Side chains at the interface of a minibinder and an SH3 domain-containing protein

The binder covers a surface made largely of β-strands on an SH3 domain-containing protein from Enterobacterales. Aromatic side chains and a methionine form its hydrophobic middle. A helix bearing charged residues runs along one edge, and loops, including the target's C-terminal tail, form another. All structures and binding effects described here come from computation, not measurement.

Target sequence: MIKKLLVLTLLFSSHVVANTDCRAIDEKAQEKATRFDSTDNGYTVTGKERSYFYTAPNEDCIKKQVFIIPGDKVNAYLDYNEYYYVMYFKKDGQQVEGWIKQEQLKPNDTGVAPK

Starting sequence of the 94-residue minibinder: GVEEIIRKLKEEKDPAKATLLALYFIQSLSDNKAIKEIARFMVEENEKNIEYLKALIEEAEKDPSVPEEKQDELRRKKLFLVFFKFIFEDIVKQ

The two are predicted to dock like this:
């Protein structure tokens, strides 16, 4: 009886700790997120630190090699769980997209669509 | 006029570039009828490209030789077109 309880506890604990499924989290977040008003979705990176992109709105899903810096401007599209899904438009016409923590962004009174 | 703008949008083979070009034209115009006509065209074009990307993503998900990074690239492109389809729909309704 005691040995069965130990095995159950170890398996249960192992499943909780071992695995963050960032794609599943992102898919769920995109379904549940609130959409932005496209006339008022401009944001500027604030503070003094790099702002990293995430593949999902979860601390474990950081893209450590992909970031923007204070003063950079983005357009936000989804609002979920203290993250915004944003697009950063490079000068060469390419874009980078992903989740960024809301606390690192300040509204800048612009939008991608005309008012 | 609007017919020439739509012709230029049709010539652009990259849906993302066509989308951004359309928004540029819309922001530069003052004729509401022309703005709505361009936006309606882009709703239809983005819808077609979204359906095409859905099919590509479904095929990629079933094929174990396709890396997850490439699957994610297709999903991001689809999401871009979905967001701008919403924007163009809002413009049509204004």
């Amino acid at each position: 009886m005691i040995k069965k309880l130990l095995v159950l506890t170890l398996l249960f604990s192992s499943h909780v700790v071992a695995n963050t499924d960032c794609r599943a989290i992102d898919e769920k977040a995109q379904e549940k997120a609130t959409r932005f008003d496209s006339t008022d979705n401009g944001y500027t990176v604030t503070g003094k630190e790099r702002s990293y992109f995430y593949t999902a709105p979860n601390e474990d899903c950081i893209k450590k090699q992909v970031f923007i810096i204070p003063g950079d401007k983005v357009n936000a599209y989804l609002d979920y769980n203290e993250y915004y899904y944003v697009m950063y438009f490079k000068k060469d016409g390419q874009q980078v997209e992903g989740w960024i923590k809301q606390e690192q962004l300040k509204p800048n009174d612009t939008g991608v669509a005309p008012k | 006029g609007v017919e020439e703008i739509i012709r230029k949008l049709k010539e652009e083979k990259d849906p993302a570039k066509a989308t951004l070009l359309a928004l540029y034209f819309i922001q530069s115009l003052s004729d509401n009828k022309a703005i709505k006509e361009i936006a309606r065209f882009m709703v239809e074009e983005n819808e077609k490209n979204i359906e095409y990307l859905k099919a590509l993503i479904e095929e990629a998900e079933k094929d174990p030789s396709v890396p997850e990074e490439k699957q994610d690239e297709l999903r991001r492109k689809k999401l871009f077109l979905v967001f701008f389809k919403f924007i163009f729909e809002d413009i049509v309704k204004q």

The binder's fourth helix lays Leu79, Phe80, Phe83, Phe84 and Ile87 across this surface, while its second helix meets the target's tail. Each variant is made from the best design so far, called the parent, and compared with it.

The first variant combines Gln71Glu and Ile87Lys in the fourth helix, and predicted affinity falls sharply. In the parent, Gln71 makes no lasting contact, whereas Ile87 rests against the target's Ser38, Tyr77 and Val112. The variant cannot be placed reliably on the target. Burying a lysine's charge among those neighbours is a plausible cause, though the two mutations cannot be separated.

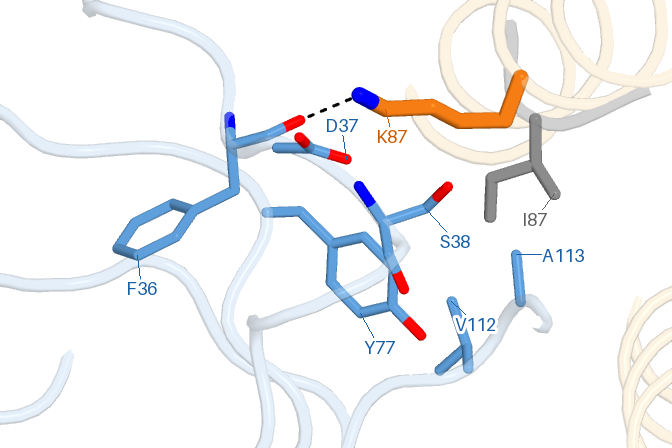
Ile87Lys near the target's Ser38, Tyr77 and Val112, with the old side chain gray, the new one orange and target residues blue. Throughout, dashed lines are the polar contacts of just the one model drawn; the discussion ignores those that don't recur across predictions.

With Leu20His and Ile26Val in the second helix, predicted affinity falls. Leu20 only grazes the target's Phe89, and Ile26 lies against its Pro114. A more polar residue at one site and a shorter one at the other could loosen both contacts, but there is no dependable model of the new complex to check this against.

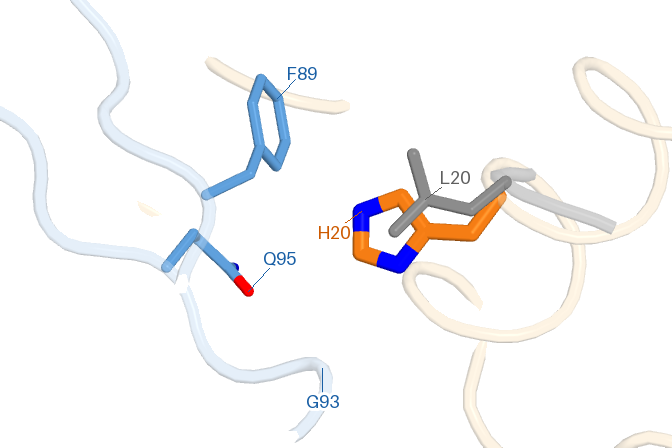
Leu20His, with the variant laid onto the parent's pose, near the target's Phe89, Gly93 and Gln95.

Pairing Ala16Val in the second helix with Ile87Val in the fourth raises predicted affinity greatly. Val16 just reaches the target's Gln95, where alanine had no steady partner. Val87, a carbon smaller than isoleucine, keeps the target's Ser38 and Val112 but gives up Tyr77, which binder Phe84 now meets. Binder Asp90 gains a hydrogen bond to the backbone of target Ser38, although it also nears the like-charged Asp37, and binder Leu23 leaves target Val112. The smaller residue may let the helix settle better, but either mutation could be responsible. Both are carried forward.

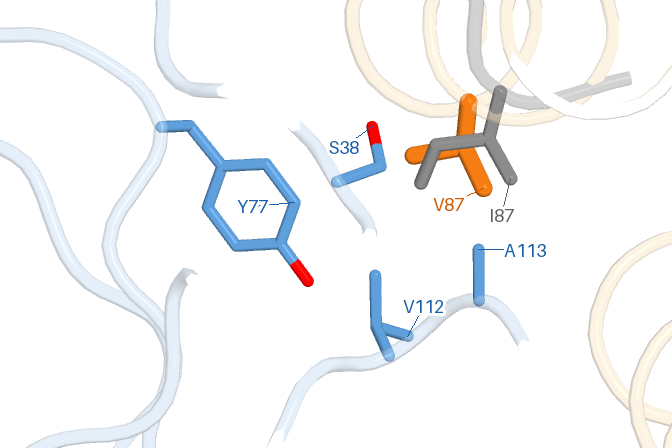
Ile87Val beside the target's Ser38, Tyr77, Val112 and Ala113.

Leu20Ala, made alone, brings a steep fall in predicted affinity. Leucine only brushes the target's Phe89 and Gln95, yet the shorter alanine sits against both, because the whole binder shifts. Binder Leu23, Tyr24 and Gln27 pick up the target's Met87, Phe89 and Asn75, respectively. Meanwhile, binder Ile26 leaves target Pro114, and the salt bridge from binder Glu68 to target Arg23 breaks. Leu20 may serve as a spacer that holds the binder in a better orientation.

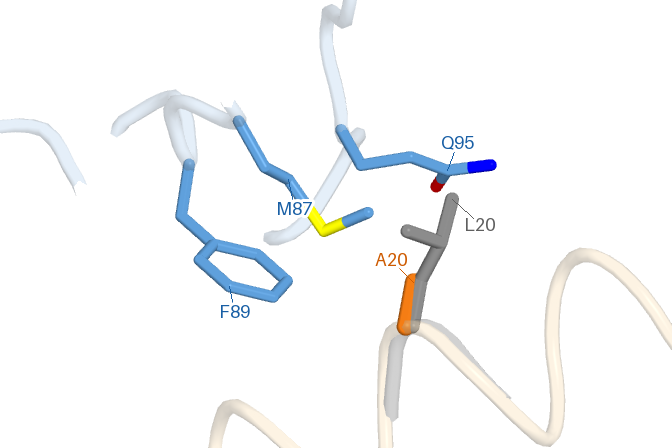
Leu20Ala, with the parent laid onto the new pose, near the target's Met87, Phe89 and Gln95.

The next variant carries Gln27His and Val43Ile, and predicted affinity rises. In the second helix, His27 preserves glutamine's hydrogen bond to the backbone of target Val112 and adds packing against Pro114. Flat rings often pair well with proline, so histidine is the likelier contributor. Position 43, in the third helix, has no steady target contact before or after, though an indirect effect remains possible. This variant becomes the parent.

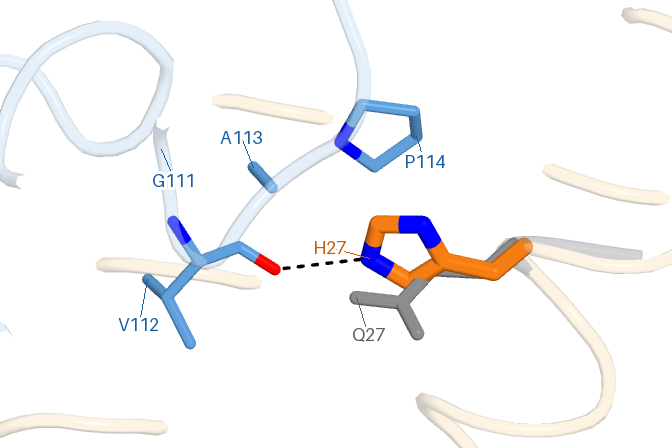
Gln27His alongside the target's Gly111, Val112, Ala113 and Pro114.

When Arg76Asp and Phe86Glu enter the fourth helix together, predicted affinity falls. Arg76 lies against the target's Glu97, and aspartate puts a negative charge beside that acid. Glu86 keeps phenylalanine's contact with target Arg35 and adds a salt bridge, but binder Asp90 loses its hydrogen bond to target Ser38. The repulsion and the lost bond may outweigh the new ion pair, which must compete with water.

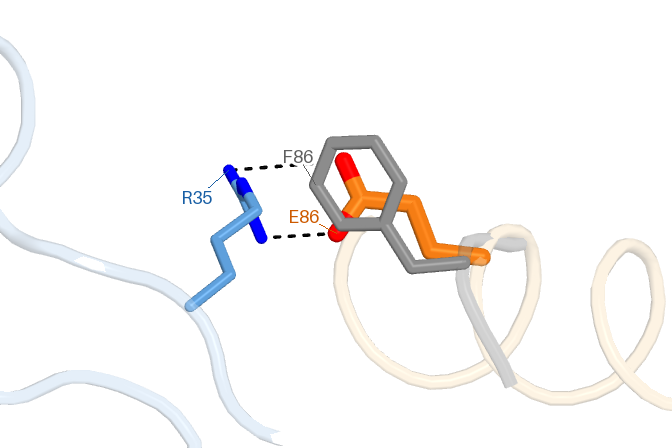
Phe86Glu next to the target's Arg35.

Arg75Gln with Val87Tyr lowers predicted affinity sharply. The parent's Arg75 lies along target Arg23, and its Val87 fits against target Ser38 and Val112. No trustworthy arrangement emerges for the variant. Tyrosine may be too large for valine's space, although the change at 75 could share the blame.

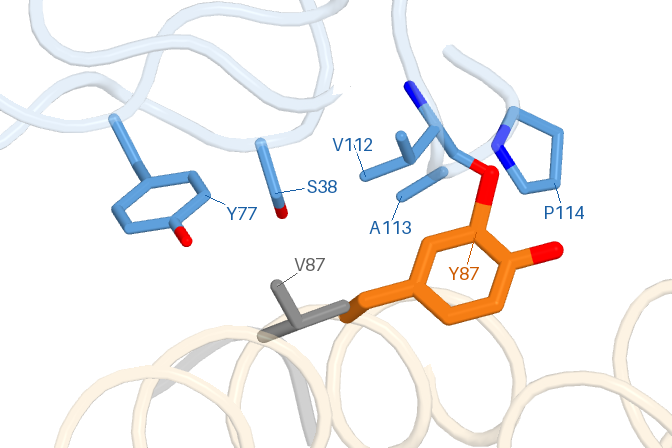
Val87Tyr among the target's Ser38, Tyr77, Val112 and Pro114.

Tyr24Ala leaves predicted affinity essentially unchanged. Neither side chain at this second-helix position holds a contact with the target, which probably explains why the ring is dispensable. Binder Glu68 gains some packing against target Arg23 without evident benefit, and the parent keeps Tyr24.

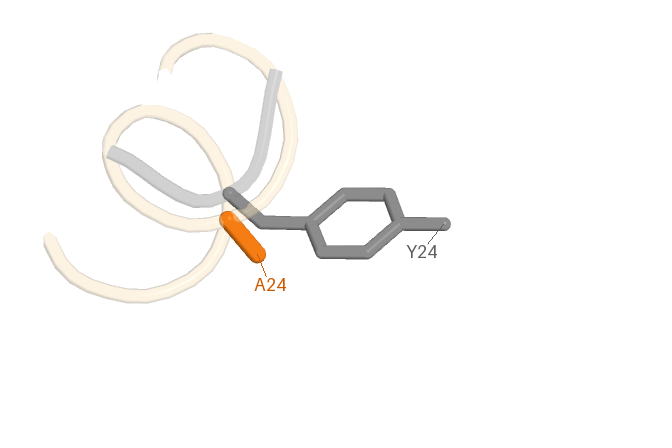
Tyr24Ala, with no target residue near enough to be drawn.

After Leu79Gly and Phe83Ile in the fourth helix, predicted affinity stays about level. Glycine gives up leucine's contact with target Gln30. Ile83 retains the target's Tyr77, Tyr85 and Met87 but does not reach Leu78 as phenylalanine does, and binder Val87 gains contact with Tyr77. A level result can mean two harmless mutations or two that cancel. The parent stays as it is.

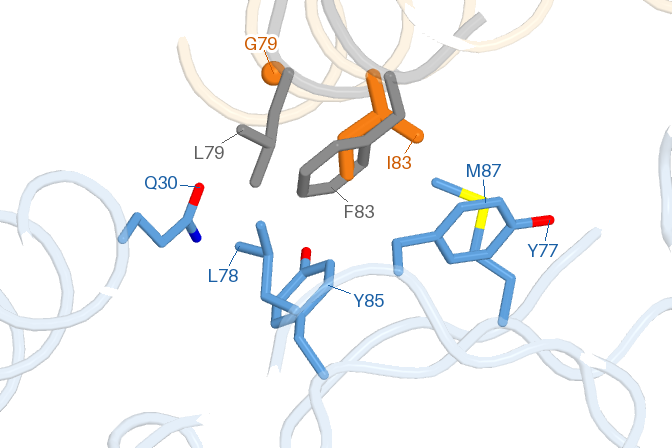
Phe83Ile and Leu79Gly with the target's Gln30, Tyr77, Leu78, Tyr85 and Met87.

Leu79Arg and Phe84Met together produce a fall in predicted affinity. Arg79 still meets target Gln30, and adds a salt bridge to Asp26 along with packing and a hydrogen bond to Tyr85. Met84 keeps the target's Tyr77 and Met87 but loses Val112. Trading a rigid ring for a flexible chain over the hydrophobic patch may cost more than the polar contacts return, or the arginine may itself be costly to hold in place.

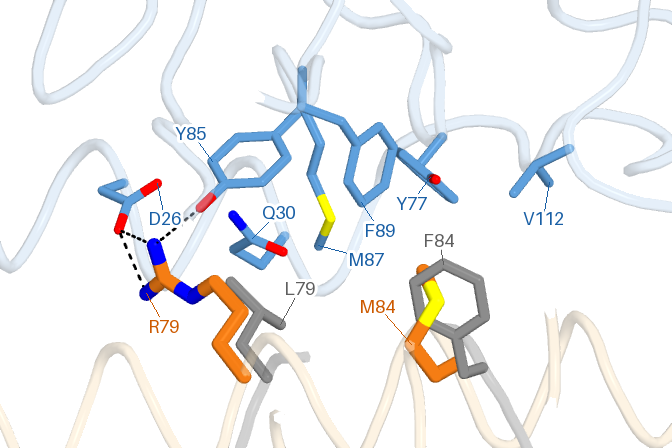
Phe84Met and Leu79Arg with the target's Asp26, Gln30, Tyr77, Tyr85, Met87 and Val112.

With the single mutation Arg75Trp, predicted affinity falls steeply. Arg75 sits against the target's Arg23, so replacing it removes a close pairing of positive charges. Tryptophan leans on target Glu27 instead, however, and binder Glu68 loses its salt bridge to Arg23. The bulky ring probably disturbs this charged edge. The same bridge also breaks with Leu20Ala.

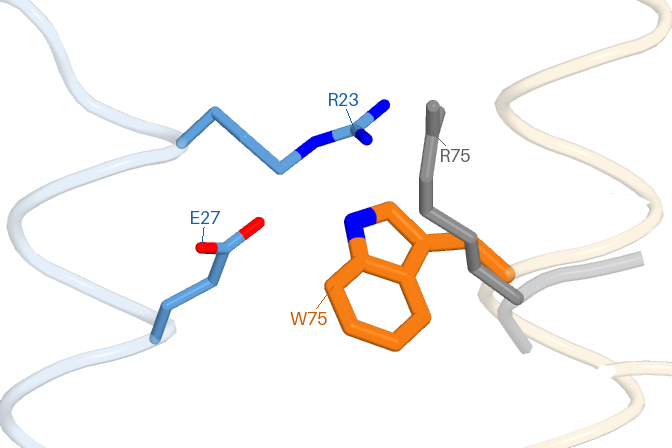
Arg75Trp near the target's Arg23 and Glu27.

Combining Leu79His with Val87Ser causes a large fall in predicted affinity. His79 does not maintain leucine's contact with target Gln30. Ser87 forms a hydrogen bond to target Ser38 but gives up valine's packing on Ser38 and Val112. Both mutations remove nonpolar contact, for which the hydrogen bond appears to be poor compensation.

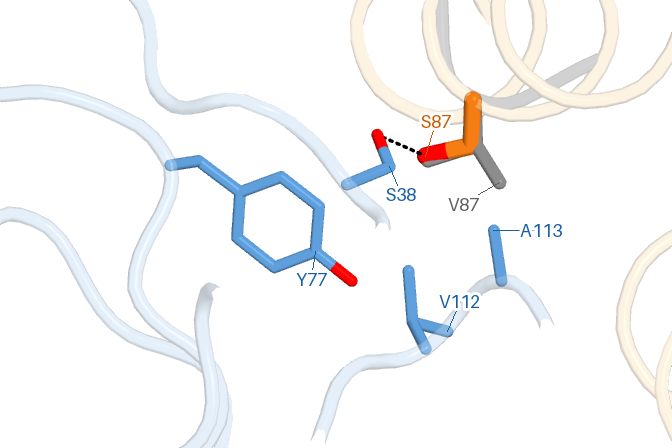
Val87Ser beside the target's Ser38, Tyr77, Val112 and Ala113.

Near the end of the fourth helix, Ile91Met lowers predicted affinity. Both side chains touch the target's Ala113 and Pro114, so the contacts do not explain the difference. Methionine is more flexible and may simply pay more to stay in position.

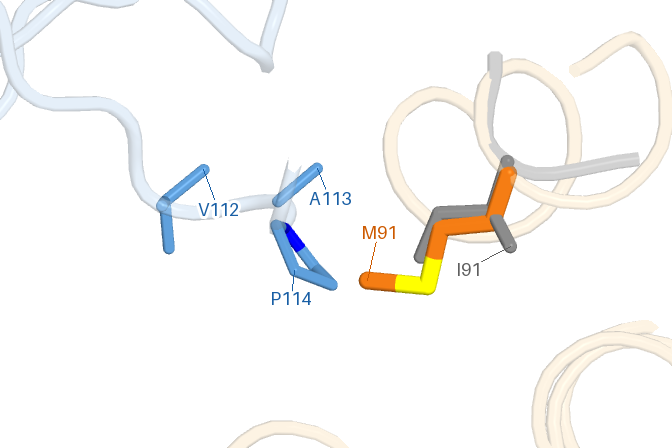
Ile91Met near the target's Val112, Ala113 and Pro114.

Arg75Val and Phe86Trp together make little difference to predicted affinity. Val75 lets go of target Arg23, but binder Glu68 keeps its salt bridge and now packs against that arginine too. Trp86 stays on target Arg35 and also reaches Leu78. Arginine at 75 therefore seems replaceable when the bridge survives, unless a gain at 86 masks its loss. Neither mutation is carried forward.

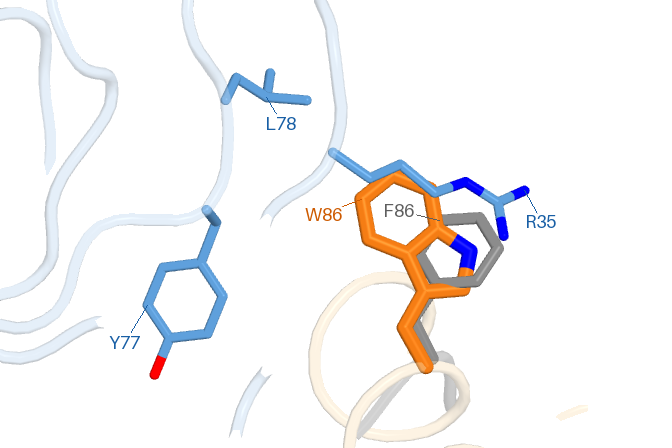
Phe86Trp with the target's Arg35, Tyr77 and Leu78.

In the variant with Phe83Trp and Phe86Glu, predicted affinity falls sharply. Phe83 spans the target's Tyr77, Leu78, Tyr85 and Met87, whereas the larger tryptophan holds only Tyr77. Glu86 scarcely reaches target Arg35 this time, and binder Asp90 loses its hydrogen bond to target Ser38. Tryptophan may fit too poorly to let the helix lie close. Glu86 is also suspect, since both variants containing it lose that bond.

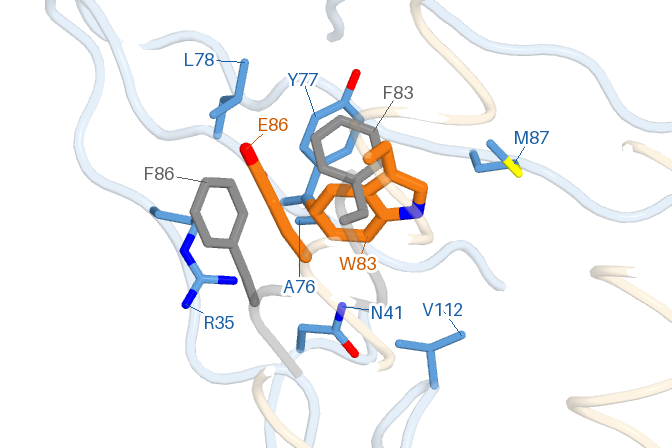
Phe83Trp and Phe86Glu with the target's Arg35, Tyr77, Leu78 and Met87.

Phe83Ile on its own raises predicted affinity. Isoleucine gives up target Leu78 but keeps Tyr77, Tyr85 and Met87. Binder Val87 gains target Tyr77, while binder Arg76 leaves target Glu97. The more compact side chain may seat the helix better on the strands. Since the same mutation only breaks even alongside Leu79Gly, that glycine probably carries a cost, through lost packing or a less stable helix. Ile83 is kept.

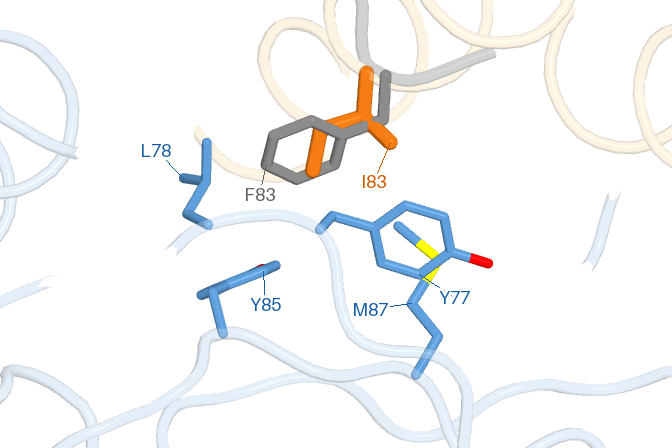
Phe83Ile near the target's Tyr77, Leu78, Tyr85 and Met87.

This last variant is the best of the series. It carries Ala16Val, Gln27His, Val43Ile, Phe83Ile and Ile87Val, its interface is modelled with confidence, and its predicted affinity is far above that of the starting design.

Final sequence: GVEEIIRKLKEEKDPVKATLLALYFIHSLSDNKAIKEIARFMIEENEKNIEYLKALIEEAEKDPSVPEEKQDELRRKKLFLVIFKFVFEDIVKQ

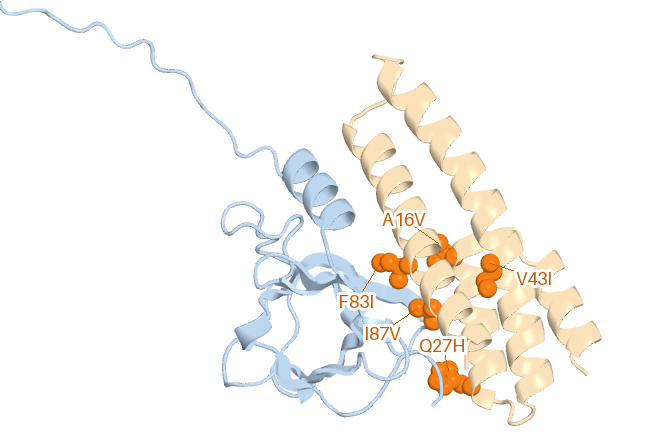
The whole final complex, with the target pale blue, the binder pale orange and side chains that differ from the start as orange spheres.

Against this target, the predictions favor a helix with a closely fitted hydrophobic face. Binder Phe80, Ile83, Phe84 and Val87 cover the patch around the target's Tyr77, Tyr85, Met87 and Val112, and binder Leu79 extends that face to target Gln30. At 83, isoleucine does better than phenylalanine, and the variant with tryptophan does badly. At 87, a small nonpolar residue looks best and charged, polar or bulky ones look risky, though each comes paired with another mutation. With the same caution, Leu79 and Phe84 are worth keeping.

Around that core, the predictions favor Ile26, His27 and Ile91 against the target's tail, an aromatic residue at 86 beside target Arg35, a hydrogen bond from binder Asp90 to target Ser38, and a salt bridge from binder Glu68 to target Arg23. They argue against alanine at 20, tryptophan at 75, methionine at 91 and, less directly, acids at 76 and 86. Throughout, variants that gain a salt bridge or hydrogen bond by replacing a hydrophobic interface residue come out with lower predicted affinity.